The surface that this nanobody covers on its target, a bacterial ATPase, runs from a helical patch across a loop and onto a beta strand. It mixes charged side chains with hydrophobic ones and exposed backbone.

The target sequence is MSEEKPSLKIVRRLKASPARVYAAWTRPELMARWWGPDAGPVLSAEADPRVGGGFRVVFQTLDGETHDCRGEYRQVEVDRKLVFTWEWVTLPERRSLVTIQLRPLEAGTEMTFTHAQFSDEAARDGHHAGWSGAFEKLDSLVAELEGADVGD

The starting nanobody is EVQLVESGGGLVEAGGSLRLSCVASGLTSSIAGMAWFRQVPGQEREFVSHIWWDSDTTYYADSVKGRFTISRDNAKNAMYLQMNELKPDDTAVYYCAALVLIKGPSGLYKVKLFWGQGTQVTVSS

Modelled complex:
């Protein structure tokens, strides 16, 4: 019997350079603008995007619930790739793994997002929905940054 | 020390309007964005709306969408909430919050919310 843990993969084309997409994943002030599944606010964010560094994001969803997640960076390739663990602070035994790969396109970035090693299919499906909502905000954020900032 | 001072609360009949203001002072760090929350006694603070300090992108809780409008004036370090078509369910203490970019001892950046003291809004039926 296979013990393959559930996973999800989302491929998304973003209207911004790999550097801007990478910054949106690694700078706390930018993470605060898109993290979370809906329009609810991020209450705090911190990140140390180096191997062995950590991140933690606390956000509130529109239903009023507060969510507290954290992880540790396992691979960091500036503007190209991130690998980090992911867990709810209240459920550390359900740690999972995120891989983000950024490929430059002629007019933007192709982001391949993989979230793997979920404890069960319900967790996988819940995160798929959550990330899909968050990525709509990410699309808007990085497009805004690309249009406003010409000095890179 | 960052201080946030709300004003503009009060008593209004259902269907009426109020405009809340929040002014930030004591800033030694950059504001990333500002927000309104509200709280009914015995309940957790509920998100109402927020705006980023470097864009006009705004967000609203579903219960206020279409009735409330958030805005900012960076020159005055001020944020506003125009509340139209008020309902008794909008009765609460309204809190201003600022998301401030902080540089820690190691040089790493983080963001954290700071809170005002609140202003009461009461909507009579």
């Amino acid at each position: 019997m296979s013990e393959e843990k559930p996973s999800l993969k989302i491929v998304r084309r973003l209207k911004a350079s790999p550097a801007r997409v990478y910054a949106a994943w690694t700078r706390p002030e930018l993470m605060a603008r898109w993290w979370g599944p809906d329009a609810g606010p991020v209450l705090s964010a911190e990140a140390d995007p180096r191997v062995g560094g950590g991140f933690r994001v606390v956000f509130q969803t529109l239903d009023g619930e507060t969510h507290d997640c954290r992880g540790e960076y396992r691979q960091v390739e500036v503007d190209r790739k991130l690998v980090f663990t992911w867990e709810w602070v209240t459920l550390p035994e359900r740690r999972s793994l995120v891989t983000i790969q950024l490929r430059p396109l002629e007019a933007g970035t192709e982001m391949t997002f993989t979230h793997a090693q979920f404890s069960d299919e319900a967790a996988r499906d819940g995160h798929h929905a959550g990330w899909s909502g968050a990525f709509e905000k990410l699309d808007s954020l990085v497009a805004e940054l690309e249009g406003a900032d010409v000095g890179d | 020390e960052v201080q946030l001072v709300e004003s503009g609360g009060g008593l209004v009949e259902a269907g009426g309007s109020l405009r809340l203001s929040c002014v930030a002072s004591g800033l030694t760090s950059s504001i990333a964005g500002m927000a309104w929350f509200r709280q009914v006694p015995g309940q957790e603070r509920e998100f109402v709306s927020h705006i980023w300090w470097d864009s006009d992108t705004t967000y609203y809780a579903d219960s206020v969408k279409g009735r409330f409008t958030i805005s900012r004036d960076n020159a005055k370090n001020a944020m506003y909430l125009q509340m139209n078509e008020l309902k008794p369910d909008d009765t609460a203490v309204y809190y201003c919050a600022a998301l401030v970019l902080i540089k820690g001892p190691s040089g790493l950046y983080k963001v954290k919310l700071f809170w005002g003291q609140g202003t009461q809004v009461t909507v009579s039926s």

All structures and binding effects here are computed, so however believable they look, none is a measurement. Numbering is sequential along each chain, with no antibody scheme. Each mutant is built from and compared with the best design so far, the parent sequence.

What does p.Trp52Arg + p.Lys110Gln + p.Lys112Tyr do? Trp52 in CDR2 rests against target Ala32 and Arg33, while in CDR3, Lys110 meets target Glu46 and Lys112 grazes target Leu43 and Ser44. Predicted affinity decreases sharply, and no reliable binding pose emerges. Arginine may be repelled by target Arg33, though any of the three mutations could contribute.

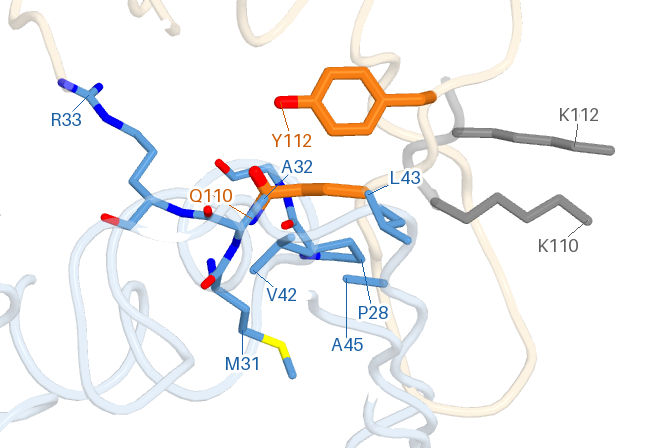
p.Lys110Gln + p.Lys112Tyr with target Glu29, Leu43 and Ala45; old side chains are gray, new ones orange and target residues blue. The close-ups each come from a single predicted structure, whose polar contacts are dashed; only those that persist from model to model count as bonds in the text.

How does p.Leu108Phe fare, given that this CDR3 leucine lies against target Asp48? It scores below the parent sequence. Its contacts are uncertain, but a rigid ring may fit less easily beside the aspartate than leucine does.

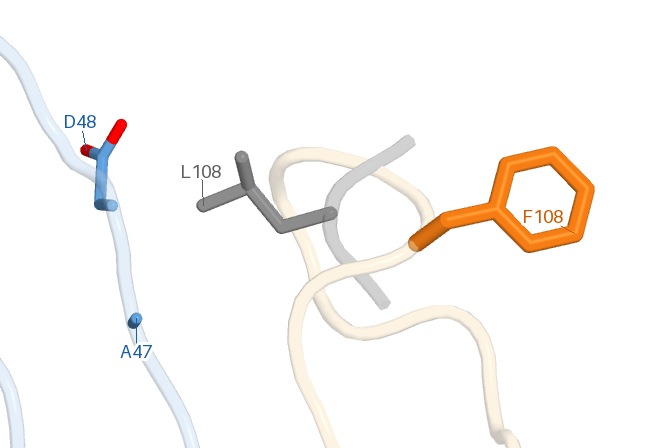
p.Leu108Phe beside target Ala47 and Asp48.

What about p.Ser55Arg + p.Leu108Met + p.Val111Gln? Ser55 in CDR2 hydrogen-bonds to target Glu144, and Leu108 touches target Asp48. Val111 in CDR3 nestles against target Pro28, Glu29 and Ala45, pairing backbones with the last. The mutant is far inferior by the score and cannot be placed reliably. One possible cause is that a long, polar glutamine suits valine's niche poorly.

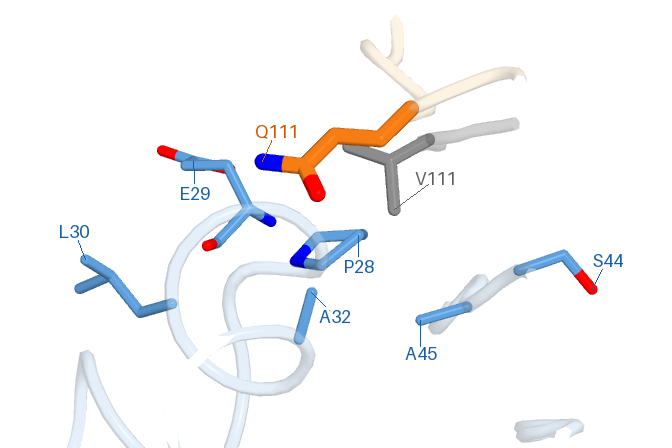
p.Val111Gln, overlaid on the parent's pose, with target Pro28, Glu29 and Ala45.

Where does p.Ser55Glu + p.Leu108Pro land, replacing the same partners of target Glu144 and Asp48? It lands below the parent sequence in score, with its pose unresolved. Glutamate could repel target Glu144, and proline could constrain CDR3 awkwardly.

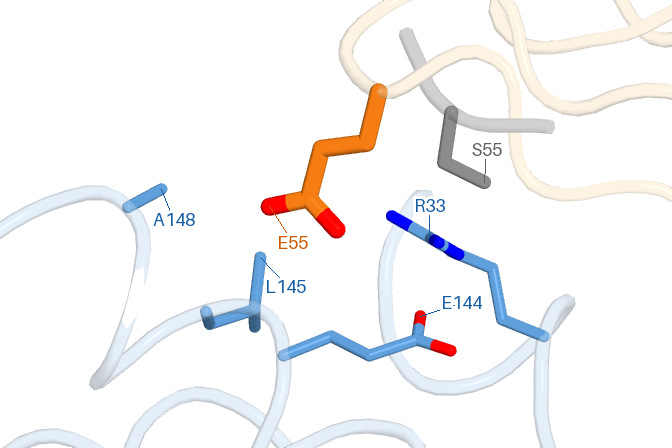
p.Ser55Glu near target Arg33 and Glu144.

What follows from p.Trp52Tyr + p.Tyr109His + p.Lys112Pro? Trp52 covers target Ala32 and Arg33, Tyr109 in CDR3 skims target Pro28, Glu46 and Ala47, and Lys112 brushes target Leu43 and Ser44. A large decrease in predicted affinity follows, leaving no dependable contacts. The smaller ring at 52 may lose packing, or proline may distort binder residues 111 and 113, which both pair with the target's backbone.

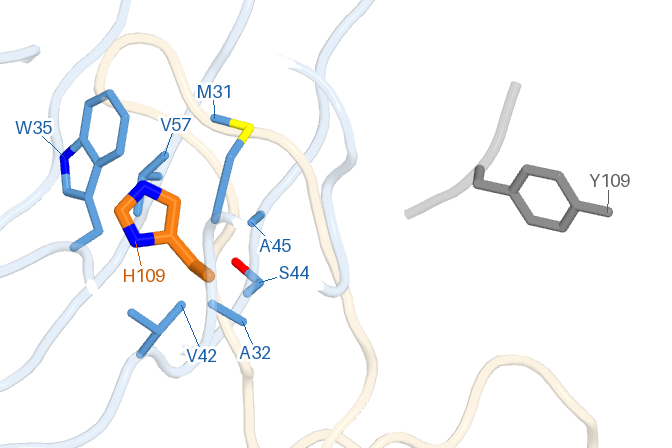
p.Tyr109His, overlaid on the parent's pose, with target Trp35, Val42 and Ala45.

How does p.Leu108Tyr + p.Val111Ile + p.Lys112His compare? The old residues line the target from Asp48, past Pro28, Glu29 and Ala45, to a light touch on Leu43 and Ser44. The mutant scores below the parent sequence, and its placement is unclear. Isoleucine adds just one carbon, so valine's niche may be tight, but the new rings could equally be responsible.

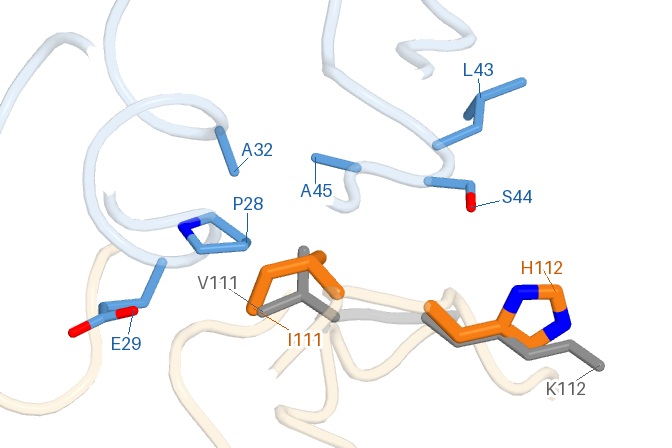
p.Val111Ile + p.Lys112His with target Pro28, Glu29, Ser44 and Ala45.

What happens with p.Ser55Asn + p.Leu99Tyr + p.Leu108Met? Ser55 bonds to target Glu144, Leu108 meets target Asp48, and Leu99 in CDR3 only just reaches target Ala32, Val42 and Leu43. Predicted affinity is essentially unchanged, so the parent sequence stays. Tyr99 presses on target Val42 and hydrogen-bonds to its backbone, Met108 keeps the Asp48 contact, and Lys112 settles against target Ser44. However, Asn55 merely grazes target Arg33 and Glu144, and binder Phe47 and Tyr59 lose their packing against target Leu62 and Ala39. Gains and losses seem to cancel.

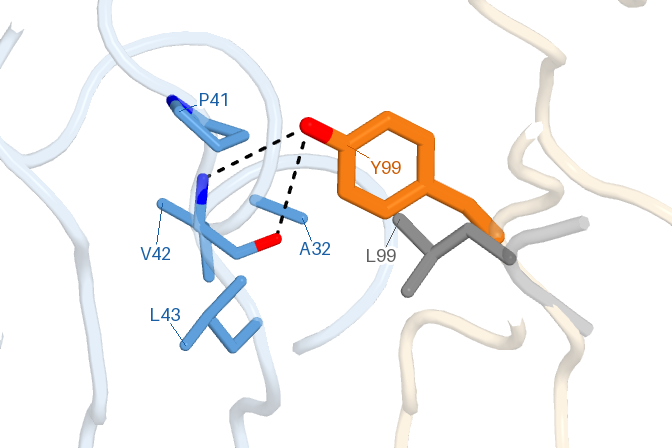
p.Leu99Tyr with target Ala32, Val42 and Leu43.

What is the effect of p.Trp52Gly + p.Ser55Asn + p.Lys112Arg, which replaces the ring on target Ala32 and Arg33, the serine bonded to target Glu144 and the lysine near target Leu43 and Ser44? Predicted affinity decreases, with no clear pose. Glycine has no side chain to stand in for tryptophan, a likely cost that this combination does not isolate.

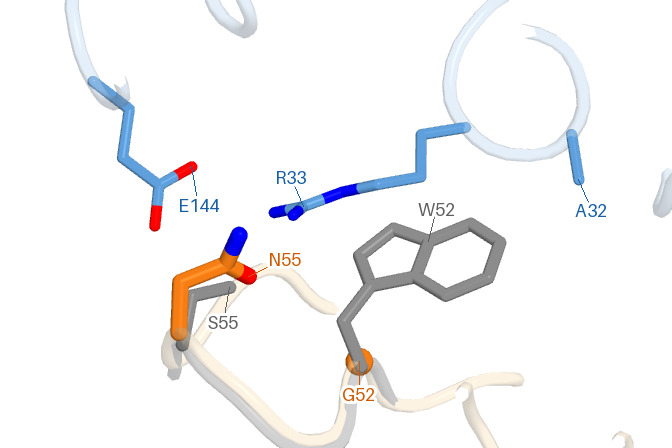
p.Trp52Gly + p.Ser55Asn, overlaid on the parent's pose, with target Ala32, Arg33 and Glu144.

And p.Tyr59Ser + p.Leu113Asn? Tyr59 in CDR2 leans on target Ala39, while Leu113 in CDR3 holds target Leu43 through both packing and a backbone hydrogen bond. This pair is inferior by the score. The new contacts are unknown, but smaller polar side chains probably give up hydrophobic packing.

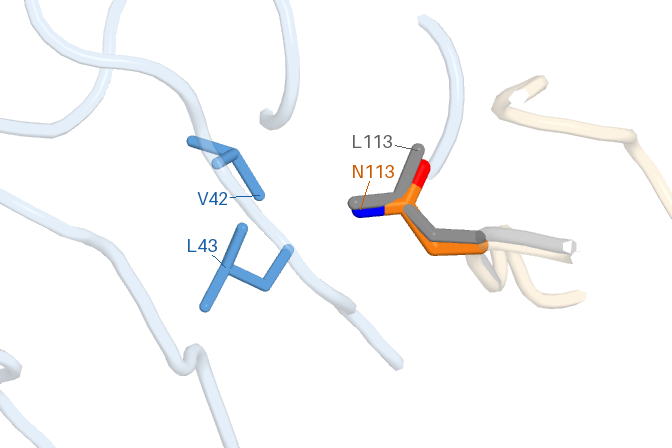
p.Leu113Asn beside target Val42 and Leu43.

What does p.Trp52Arg do alone, where tryptophan lies against target Ala32 and Arg33? It scores far below the parent sequence and yields no trustworthy pose. This mutation is thus sufficient for a large predicted loss, probably because it removes a broad aromatic face and puts a positive charge beside target Arg33.

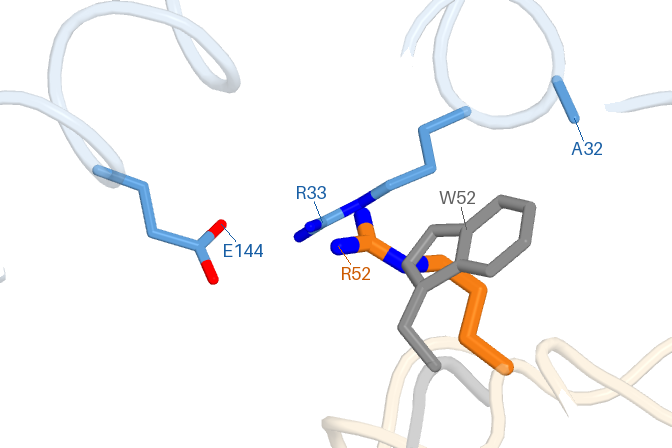
p.Trp52Arg with target Ala32, Arg33 and Glu144.

How about p.Trp53Arg + p.Ile102Val + p.Lys112Ala? Neither Trp53 in CDR2 nor Ile102 in CDR3 touches the target consistently, and Lys112 grazes target Leu43 and Ser44. Predicted affinity increases, and this mutant becomes the parent sequence. Arg53 and Val102 still make no lasting contact, Ala112 keeps the light touch, and binder Leu101 loses its packing against target Glu29. The contacts do not explain the gain.

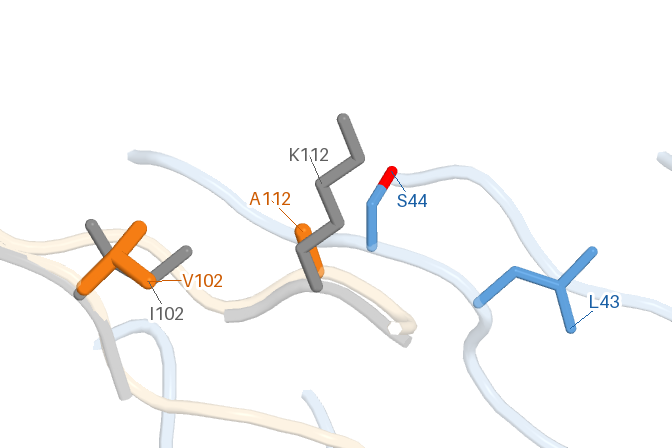
p.Ile102Val + p.Lys112Ala with target Leu43 and Ser44.

What comes of p.Asp54Leu + p.Val111Leu + p.Ala112Gly? Asp54 in CDR2 forms a salt bridge with target Arg33, Val111 sits among target Pro28, Glu29 and Ala45, and Ala112 skims target Leu43 and Ser44. By the score, the result is greatly inferior, and its pose is uncertain. Leucine cannot form the bridge at 54 and may crowd position 111, while glycine may loosen the paired backbone.

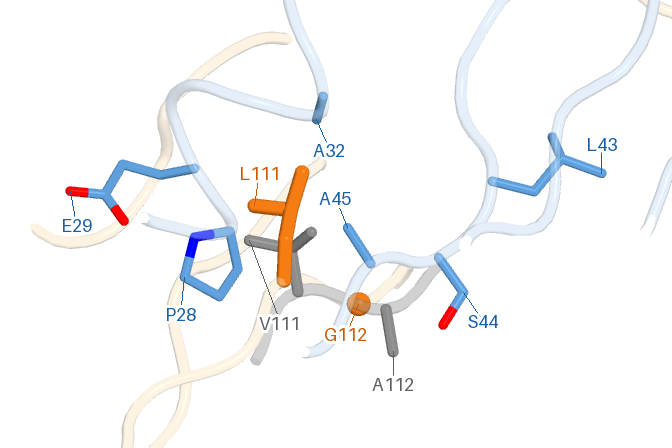
p.Val111Leu + p.Ala112Gly with target Pro28, Glu29, Ser44 and Ala45.

Does p.Leu99Ile matter, where leucine lightly touches target Ala32, Val42 and Leu43? Predicted affinity decreases. There are no reliable contacts to inspect, but branching closer to the backbone may alter how CDR3 sits.

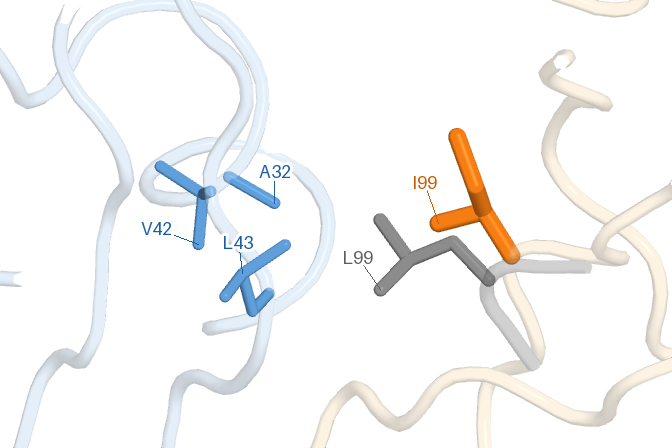
p.Leu99Ile near target Ala32, Val42 and Leu43.

Does p.Ala32Leu matter, where the binder's own Ala32, in CDR1, has no consistent target contact? This mutant scores far above the parent sequence and replaces it. Leu32 now rests on target Glu29, and binder Val111 gains packing against target Ala32. The longer side chain probably fills a gap, reaching the nonpolar carbons of the glutamate.

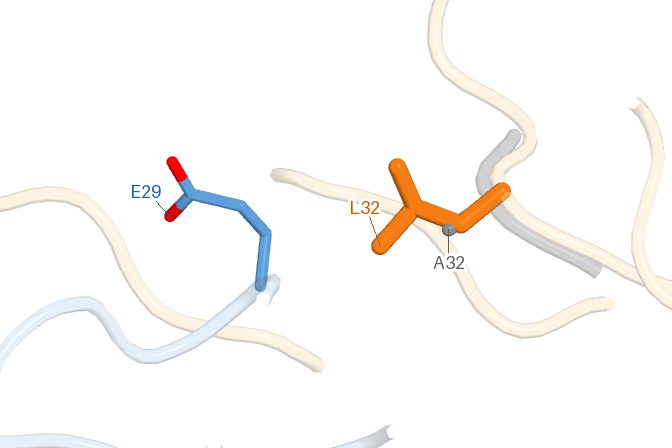
p.Ala32Leu beside target Glu29.

What does p.Ser55Ala + p.Gly104Leu bring? In the current parent sequence, Ser55 only brushes target Arg33 and Glu144, and Gly104 in CDR3 makes no stable contact. The mutant is superior by the score, and both mutations are kept. Ala55 retains the light touch and Leu104 finds no steady partner, while Asp54's salt bridge to target Arg33 and Val111's contact with target Ala32 disappear. These changes leave the improvement unexplained.

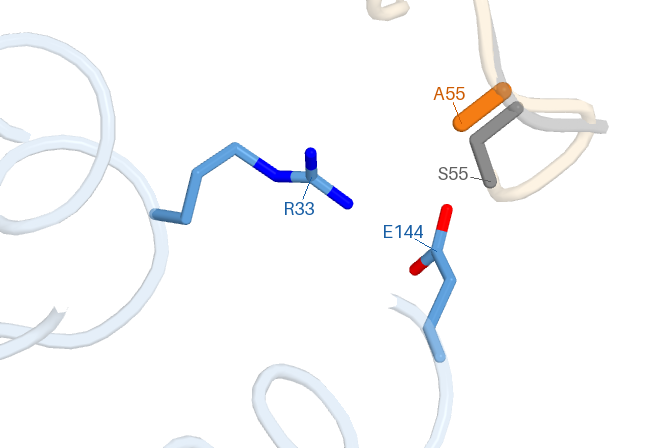
p.Ser55Ala near target Arg33 and Glu144.

The best design overall carries p.Ala32Leu + p.Trp53Arg + p.Ser55Ala + p.Ile102Val + p.Gly104Leu + p.Lys112Ala. It scores far above the start, and its interface is modelled with confidence.

Its sequence is EVQLVESGGGLVEAGGSLRLSCVASGLTSSILGMAWFRQVPGQEREFVSHIWRDADTTYYADSVKGRFTISRDNAKNAMYLQMNELKPDDTAVYYCAALVLVKLPSGLYKVALFWGQGTQVTVSS

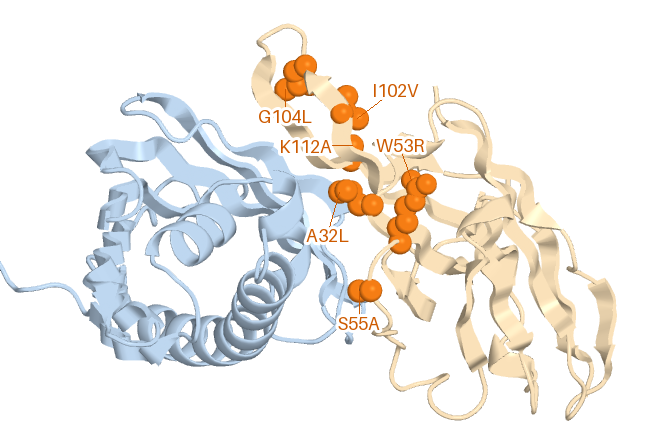
The whole final complex, with the target pale blue, the binder pale orange and side chains that differ from the start as orange spheres.

Against this target, the predictions favor tryptophan at binder position 52, over target Ala32 and Arg33, and leucine at binder position 32, joining Leu101 against target Glu29. Along the strand, they favor a compact Val111, backbone-bonded to target Ala45, and a hydrophobic Leu113 on target Leu43, although neither is tested alone. Leu108 and Lys110 extend that stretch to target Asp48 and Glu46. In the framework, aromatic Phe37 and Phe47 cover target Pro41, Leu43 and Leu62, while Arg45 and Phe47 hydrogen-bond to target Gln60. Alanine suffices at binder positions 55 and 112.

The predictions disfavor arginine at binder position 52, phenylalanine at 108 and isoleucine at 99. More tentatively, since the evidence comes from combined mutations, they argue against larger side chains at 111, proline or glycine at 112 and a polar residue at 113.